# Fitting a minibinder to a zincin-like metallopeptidase domain

The surface this binder covers is mostly helical, with aliphatic and aromatic side chains lying among polar and acidic ones. It belongs to a zincin-like metallopeptidase domain-containing protein from Aquidulcibacter sp.

Target sequence: MRGYTVFNAEQIEGLPEAFYAAPETLPVPRTPITISEDETRWASLFARIPVTLRHGGNRAFYSKAADFIQMPLREAFRDGSQYWATLAHETAHASRHESRLDRDFGQTRFGDAGYALEELVAELASAFIGAHIGLPADHLEDHAAYIDGWLKALGDNPSSFLVAASKAQAAADWVLGEMGLGVQPSN

The binder has 68 residues and three helices.

Starting sequence: MLKEQFEKLLEEYPDDEEMQKLLKQFVEVLDELEESDDDEEKRRLTQQLIYQMRLIGSYYEKKEKRER

Co-folded model of the target and the binder:
């Protein structure tokens, strides 16, 4: 199976309509978005990551079964840093694929516990990546609540938090390594 | 709540000087964030907490490898 990567407002002809219907249903102005030097740099970094990236719809996700990332179009984000932070989060999920870090939290507890732990891993990893590549956190309305939110998915289990932080570090290292940023475990 | 979880972790690792240092530093910065009313200071403290969490994660990974 092959996915398509689209980084501009125009879609590639011949792709299934179901995945790209949202742009035609929105009253979106056709005014070009000015891309900052930071966004140009971030775009070049993420372009190095060997995961299929598709654009369309109004949801961001990583599909483990099909091994691709789906993002809304960049134009759908009012704050450009939010687009890149969201992409970092989904890319961190992509590191879980069996060909990469092979991260699987399995059925060790009730069904949603594994999803919650994986989401915490991705959220922490996206924060680590963002801090490394210079993504600002200035879009946060409540920084203390953001930090406290890291624990809501884990309940009253502090050791799971340490596991999540450790796995998030590994995910961030993988992403940054694919970006070519010189994560140097043995230099 | 996060602070309460870190207090429990401090009790679980009483003889691990590095873990004690990392967790205490995180809690100190978290206290500063919760007391701050300045948006630029909040951004700086949030970035510091993110960095410190990465250090905690890296240390824990190394610790688990040595104990296995």
């Amino acid at each position: 199976m092959r996915g398509y990567t689209v980084f501009n407002a125009e879609q590639i002809e011949g792709l299934p309509e179901a995945f790209y219907a949202a742009p035609e249903t929105l009253p979106v102005p056709r005014t070009p978005i000015t891309i900052s030097e930071d966004e140009t740099r971030w775009a070049s970094l993420f372009a190095r990551i060997p995961v299929t990236l598709r654009h369309g719809g109004n949801r961001a996700f990583y599909s483990k079964a099909a091994d691709f990332i789906q993002m809304p179009l960049r134009e759908a984000f009012r704050d450009g840093s939010q687009y890149w932070a969201t992409l970092a989060h989904e890319t961190a999920h992509a590191s879980r694929h069996e060909s990469r870090l092979d991260r699987d939290f399995g059925q060790t507890r009730f069904g949603d516990a594994g999803y919650a732990l994986e989401e915490l891993v991705a959220e922490l990893a996206s924060a680590f990546i963002g801090a490394h590549i210079g993504l600002p956190a200035d879009h946060l309305e409540d920084h203390a609540a953001y930090i406290d939110g890291w624990l809501k998915a884990l309940g009253d289990n502090p050791s799971s938090f340490l596991v999540a932080a450790s796995k998030a570090q590994a995910a961030a290292d993988w992403v940054l390594g694919e970006m070519g940023l010189g994560v140097q475990p043995s230099n | 709540m996060l602070k309460e979880q870190f207090e429990k972790l401090l009790e679980e690792y009483p003889d691990d000087e590095e873990m004690q240092k990392l967790l205490k530093q995180f809690v100190e910065v978290l206290d500063e964030l919760e007391e701050s009313d300045d948006d630029e200071e909040k951004r700086r403290l949030t970035q510091q907490l993110i960095y410190q969490m990465r250090l905690i994660g890296s240390y824990y990974e190394k610790k688990e490898k040595r104990e296995r």

All structures and outcomes here come from computation, with nothing measured in an experiment. Each step mutates the running best, initially the starting design, and is compared with it.

## 1. L30M/R43L

What happens with methionine at position 30 in helix 2 and leucine at position 43 in helix 3?

Result: Computed binding is essentially unchanged, so neither mutation is kept. Leu30 only grazes target Ile147, and methionine finds no steady partner. Position 43 trades target Asp138 for Ala137, which suggests that its positive charge is dispensable.

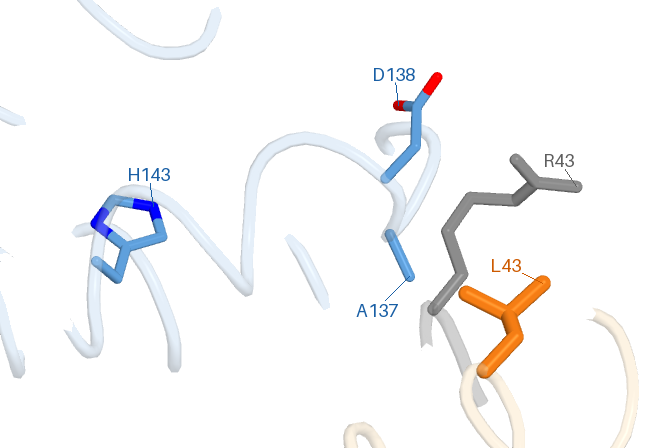
R43L beside target Ala137, Asp138 and His143, with the old side chain gray, the new one orange and target residues blue. The close-ups each come from a single predicted structure, whose polar contacts are dashed; the text follows the consensus of the predictions, so the two can differ.

## 2. L33E/E34V

How does the design respond when helix 2 gains a glutamate at position 33 and loses one next door?

Result: It scores level with the running best, which stays. Leu33 rests against target His143, whereas Glu33 lies near the like-charged target Glu141, with no evident net cost. Neither residue at position 34 steadily touches the target.

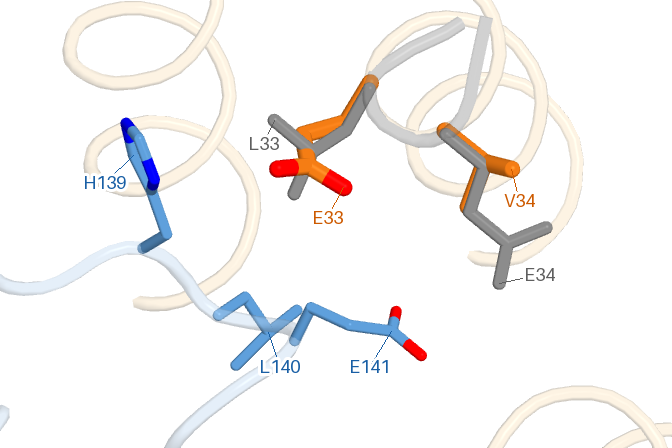
L33E/E34V near target His139, Leu140 and Glu141, with the old binder laid onto the new pose.

## 3. S58A

Does removing a hydroxyl from helix 3 matter?

Result: The modelled interface improves, and S58A is carried forward. Alanine lies against target Gln169, as serine does. Elsewhere, binder Leu30 gains contact with target Ile147, and binder Arg54 with target Pro185. Alanine's preference for helices may steady this segment, since its own partner is unchanged.

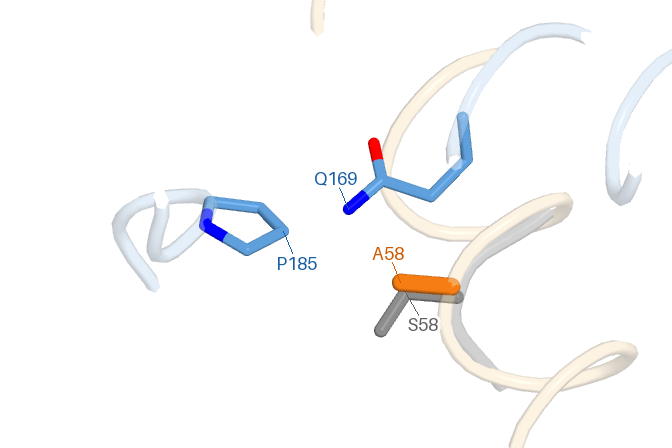
S58A with target Gln169 and Pro185.

## 4. I50F

What does an aromatic ring do in the middle of helix 3?

Result: Computed binding goes down, so isoleucine stays. Ile50 fits against target Ala127, Phe128 and Trp150. Phenylalanine exchanges Trp150 for Leu140, while binder Lys42, Arg43 and Met53 lose contacts. The ring suits a hydrophobic patch chemically, but its bulk probably disturbs the seating of the helix.

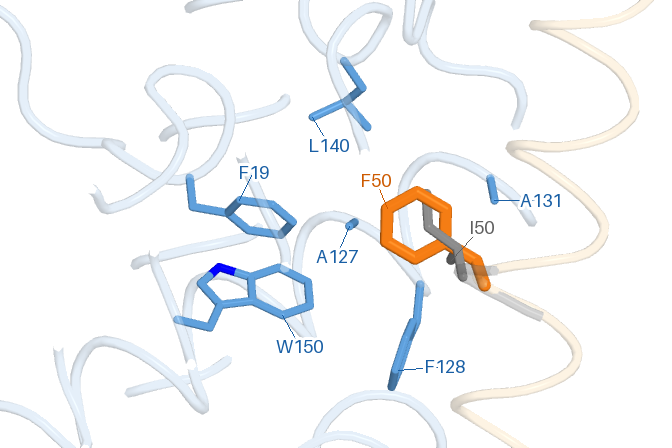
I50F among target Ala127, Phe128, Leu140 and Trp150.

## 5. L9V

How does a shorter hydrophobic side chain fare at position 9 in helix 1?

Result: The variant scores below the running best and is dropped. Valine still meets leucine's target partners, Pro158 and Leu162, but surrounding contacts rearrange, with binder Lys8 leaving Pro158. Shorter reach or valine's weaker helix preference could be responsible.

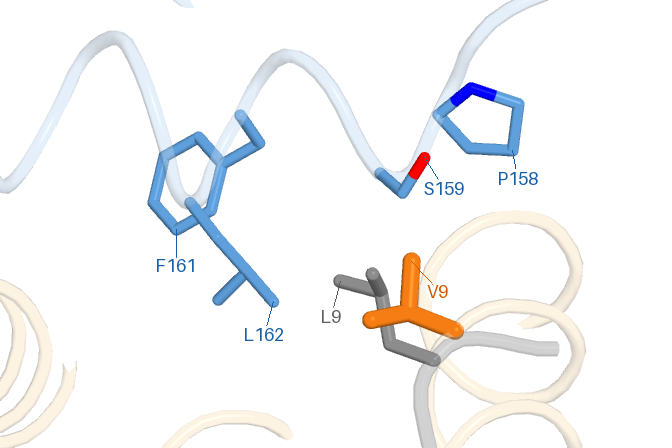
L9V with target Pro158, Phe161 and Leu162.

## 6. I50W/Y60K

What follows from placing tryptophan at position 50 and lysine at position 60, both in helix 3?

Result: The modelled interface deteriorates sharply, and both mutations are discarded. No reliable bound arrangement emerges, so the new contacts are unknown. Tryptophan may crowd the site around target Ala127 and Phe128, while lysine removes a ring that covers target Leu162 and Val163. Either or both could explain the loss.

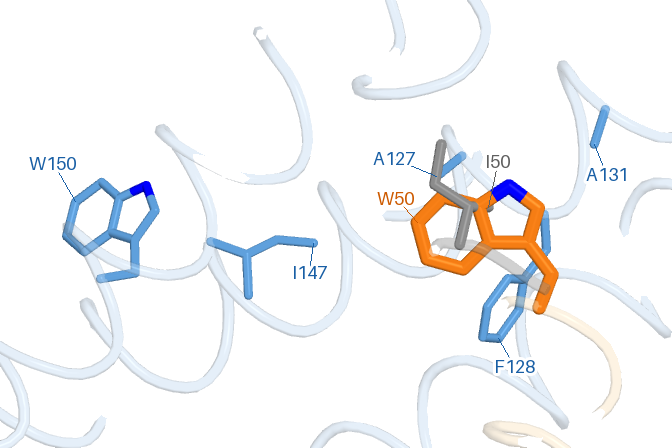
I50W with target Ala127, Phe128 and Trp150.

## 7. F6M

What changes when flexible methionine replaces a phenylalanine in helix 1?

Result: Computed binding holds about steady, and Phe6 stays. The ring touches target Leu151 and Phe161, whereas methionine keeps only Phe161. Binder Ile56 also reaches Phe161 now, perhaps offsetting losses that include the hydrogen bond from binder Thr46 to target His143.

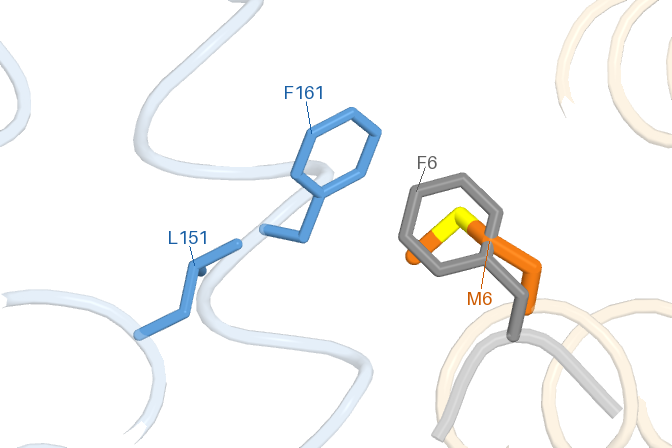
F6M beside target Leu151 and Phe161.

## 8. T46S/M53V

What is the effect of trimming two side chains along helix 3?

Result: The variant roughly ties with the running best and is not adopted. The binder shifts, and position 46 gives up its hydrogen bond to target His143 for contact with Leu140. Val53 retains target Phe128 and Phe161 but lacks methionine's reach to Trp150 and Ala165. Those retained aromatic contacts may be enough.

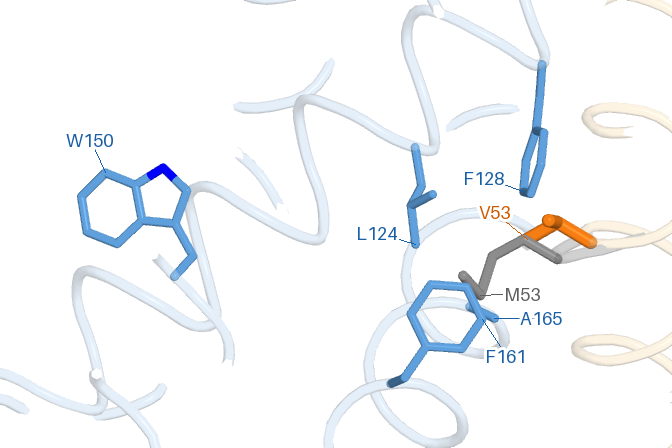
M53V with target Phe128, Trp150, Phe161 and Ala165.

## 9. Q47E/G57F

How does helix 3 respond to an acid at position 47 and a ring at position 57?

Result: Computed binding goes down steeply, and the pair is rejected. The variant cannot be placed on the target with confidence. In the running best, Gly57 skims target Ala165, Ser166 and Gln169, so phenylalanine plausibly has no room. Gln47 skims target Ala131, Leu135 and Ala137, nonpolar neighbours that might disfavor a charge. The two effects cannot be separated.

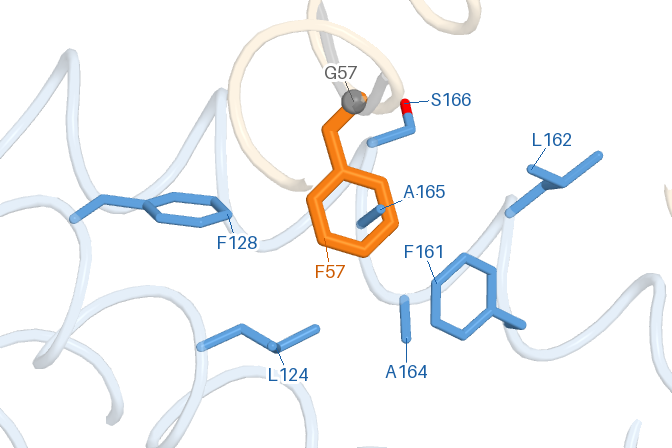
G57F laid onto the earlier design's pose, near target Phe161, Ala165 and Ser166.

## 10. M1S/Q5V

What do serine at the N-terminus and valine early in helix 1 produce?

Result: This design scores above the running best and replaces it. Gln5 touches target Leu154, whereas Val5 nestles against Asp156, Pro158 and Phe161. Ser1 brushes target Asp148 and Asp156, where Met1 has no steady partner. Binder Glu12 gains target Pro158, while contacts with target His143 and Ile147 fall away. Valine's nonpolar packing is a likely contributor, though serine may share the credit.

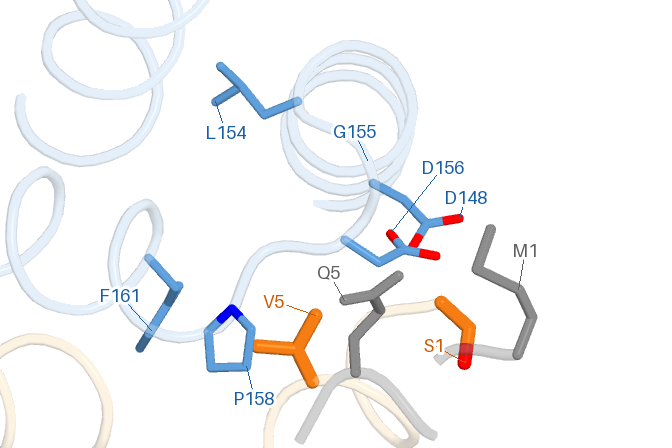
M1S/Q5V with target Asp148, Asp156, Pro158 and Phe161.

## 11. K8I/A58D

What if helix 1 loses a lysine while helix 3 gains an aspartate?

Result: The modelled interface deteriorates, and neither mutation is kept. Ile8 preserves lysine's contact with target Pro158, but Asp58 hardly reaches Gln169, alanine's target partner. Binder Val5 also loses target Phe161. Aspartate is a poor helix former and may be repelled by target Asp173, although K8I could contribute too.

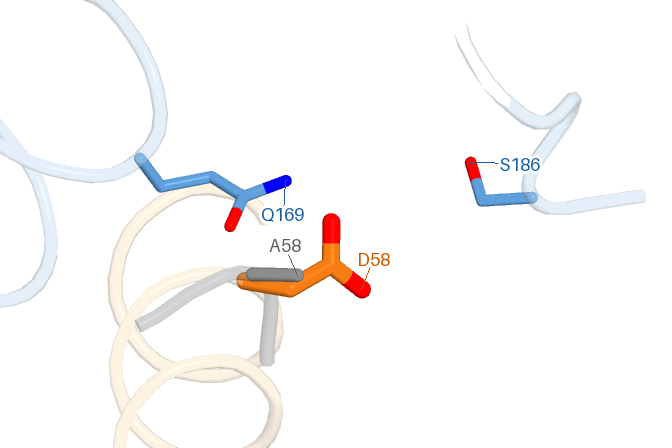
A58D near target Gln169 and Ser186.

## 12. E12W/I50V

How does a larger residue in helix 1 combine with a smaller one in helix 3?

Result: Computed binding goes down, leaving the running best in place. Trp12 keeps glutamate's contact with target Pro158 and adds Ser159. Val50 holds target Ala127 and Phe128 but loses Ala131 and Leu140. In helix 1, Leu2 loses a backbone hydrogen bond to target Asp148, and Val5 leaves target Phe161, so the cost could arise in either helix.

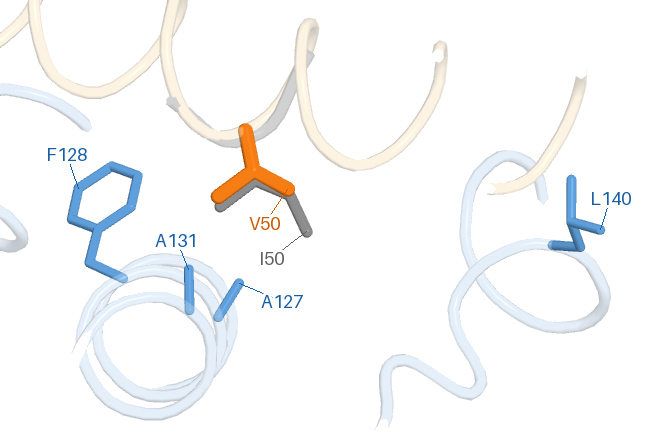
I50V with target Ala127, Phe128, Ala131 and Leu140.

## 13. R54Y/A58K

What happens when tyrosine takes position 54 and the positive charge moves one turn along helix 3?

Result: Computed binding goes up, and both mutations join the running best. Tyr54 keeps arginine's packing against target Phe128 and Gln169 and hydrogen-bonds to Asp173. Lys58 takes over arginine's polar roles, a salt bridge to target Asp173 and a hydrogen bond to Gln169, which alanine's side chain cannot supply. Binder Glu61 also bonds to Gln169. The gain plausibly comes from this network as a whole.

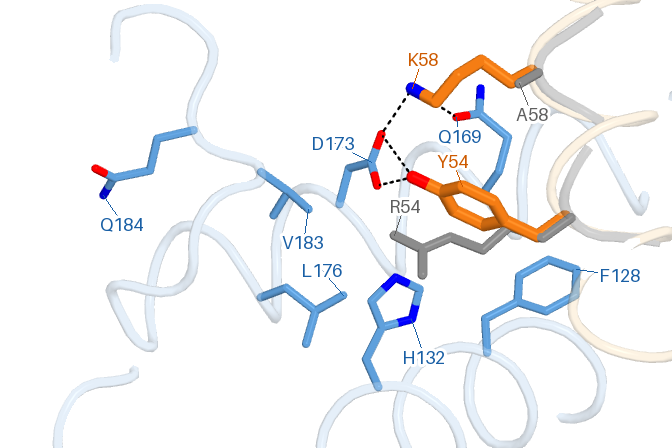
R54Y/A58K with target Phe128, Gln169 and Asp173.

## 14. L9V

How does valine at position 9 behave now that both helices 1 and 3 carry further mutations?

Result: It again scores below the running best, so Leu9 remains. Valine keeps target Leu162 but loses Pro158, and binder Lys58 loses its hydrogen bond to target Gln169. The same outcome in two backgrounds supports a preference for leucine over a shorter, beta-branched residue.

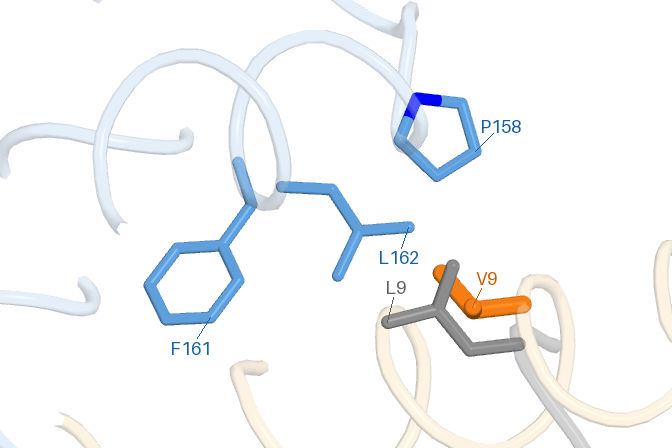
L9V beside target Pro158, Phe161 and Leu162.

## 15. T46V/Y60R

What comes of valine at position 46 and arginine at position 60 in helix 3?

Result: The variant scores far below the running best and is discarded. Val46 touches target Leu140, just as threonine does. Arg60 keeps target Leu162 but exchanges Val163 for Ser166, and binder Lys58 loses its hydrogen bond to target Gln169. Replacing a ring with a charge over nonpolar residues is the likelier cause, echoing step 6, though neither step isolates it.

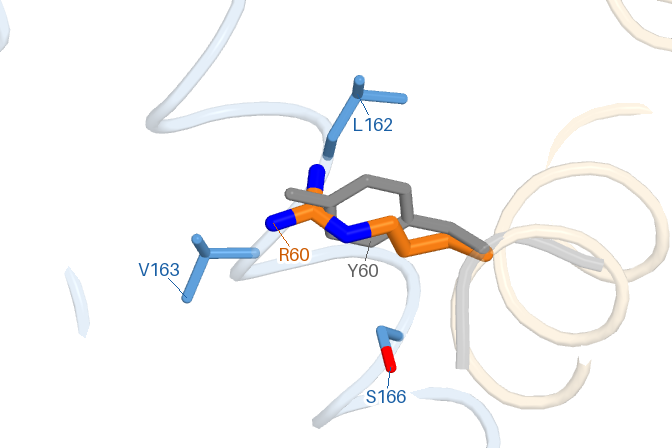
Y60R with target Leu162, Val163 and Ser166.

## 16. M19Y/E61H

How do rings at position 19 in helix 2 and position 61 in helix 3 affect the design?

Result: The modelled interface deteriorates, so the pair is dropped. Tyr19 meets target Leu162, as methionine does. His61 loses glutamate's hydrogen bond to target Gln169, and binder Lys58 loses its bonds to target Gln169 and Asp173. Glu61 may help position that lysine, although a cost from Tyr19 remains possible.

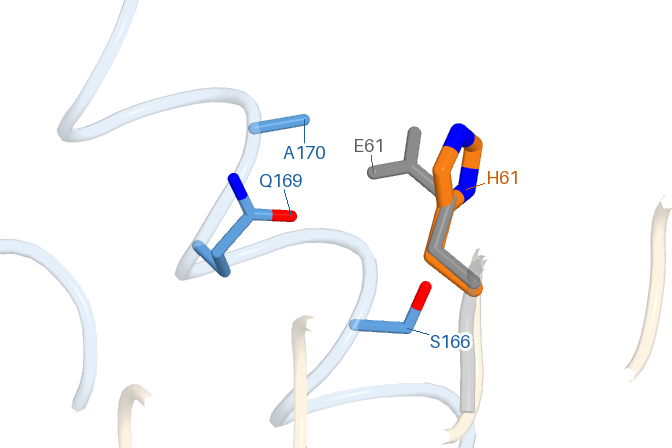
E61H near target Ser166, Gln169 and Ala170.

## 17. V5S

What does a small polar residue do at position 5 in helix 1?

Result: Computed binding goes down, and valine is retained. Val5 sits against target Asp156, Pro158 and Phe161, while serine only grazes Leu151 and Pro158. Binder Leu2 also loses target Phe161. This lone mutation supports the inference that nonpolar packing matters at position 5.

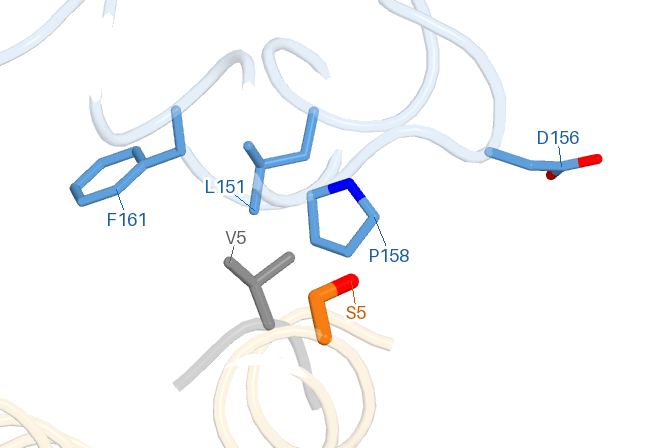
V5S with target Leu151, Asp156, Pro158 and Phe161.

## 18. I50V/E64V

What results from valines at the middle and far end of helix 3?

Result: The modelled interface is about as good as before, and the running best stands. Val50 keeps isoleucine's target partners, Ala127, Phe128 and Leu140, while position 64 has no steady contact either way. Valine thus appears tolerable here, suggesting that the loss in step 12 depends on E12W or on that earlier background.

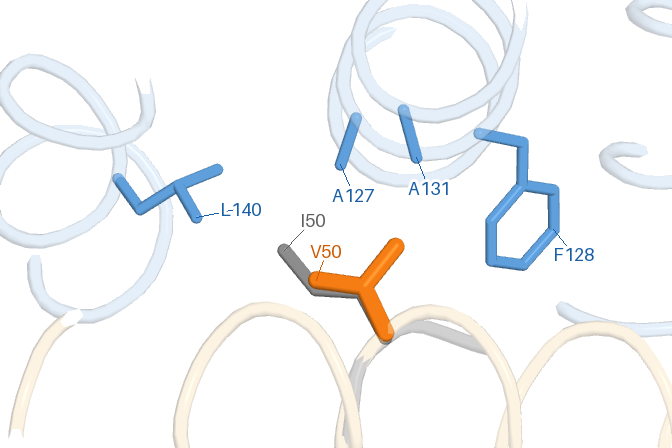
I50V among target Ala127, Phe128, Ala131 and Leu140.

## What this target wants from a binder

The overall best is the design from step 13, which scores far above the start and has a confidently predicted interface. It carries M1S/Q5V/R54Y/S58K.

Final sequence: SLKEVFEKLLEEYPDDEEMQKLLKQFVEVLDELEESDDDEEKRRLTQQLIYQMYLIGKYYEKKEKRER

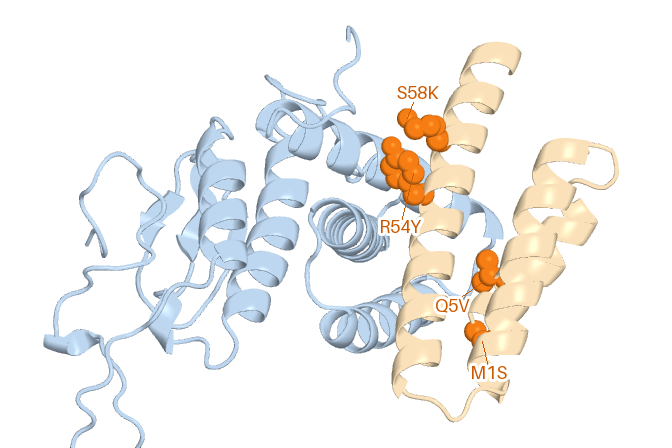
The final complex, with the target pale blue, the binder pale orange and the side chains of M1S/Q5V/R54Y/S58K as orange spheres.

The predictions favor an interface carried by binder helices 1 and 3. In helix 1, they favor valine at position 5 and leucine at position 9, covering target Pro158, Phe161 and Leu162 alongside binder Leu2 and Phe6. In helix 3, they favor moderate hydrophobic side chains at positions 50 and 53 against target Phe128, and probably tyrosine at position 60 over target Leu162 and Val163. Beside this nonpolar core, binder Tyr54, Lys58 and Glu61 supply the preferred polar partners for target Gln169 and Asp173. Contacts with target His143 and Ile147 appear dispensable.

Single mutations argue against serine at binder position 5, valine at 9 and phenylalanine at 50. With less certainty, because the mutations come in pairs, the predictions also favor avoiding bulk at position 57, an acid at 47 or 58, a positive charge at 60 and the loss of glutamate at 61.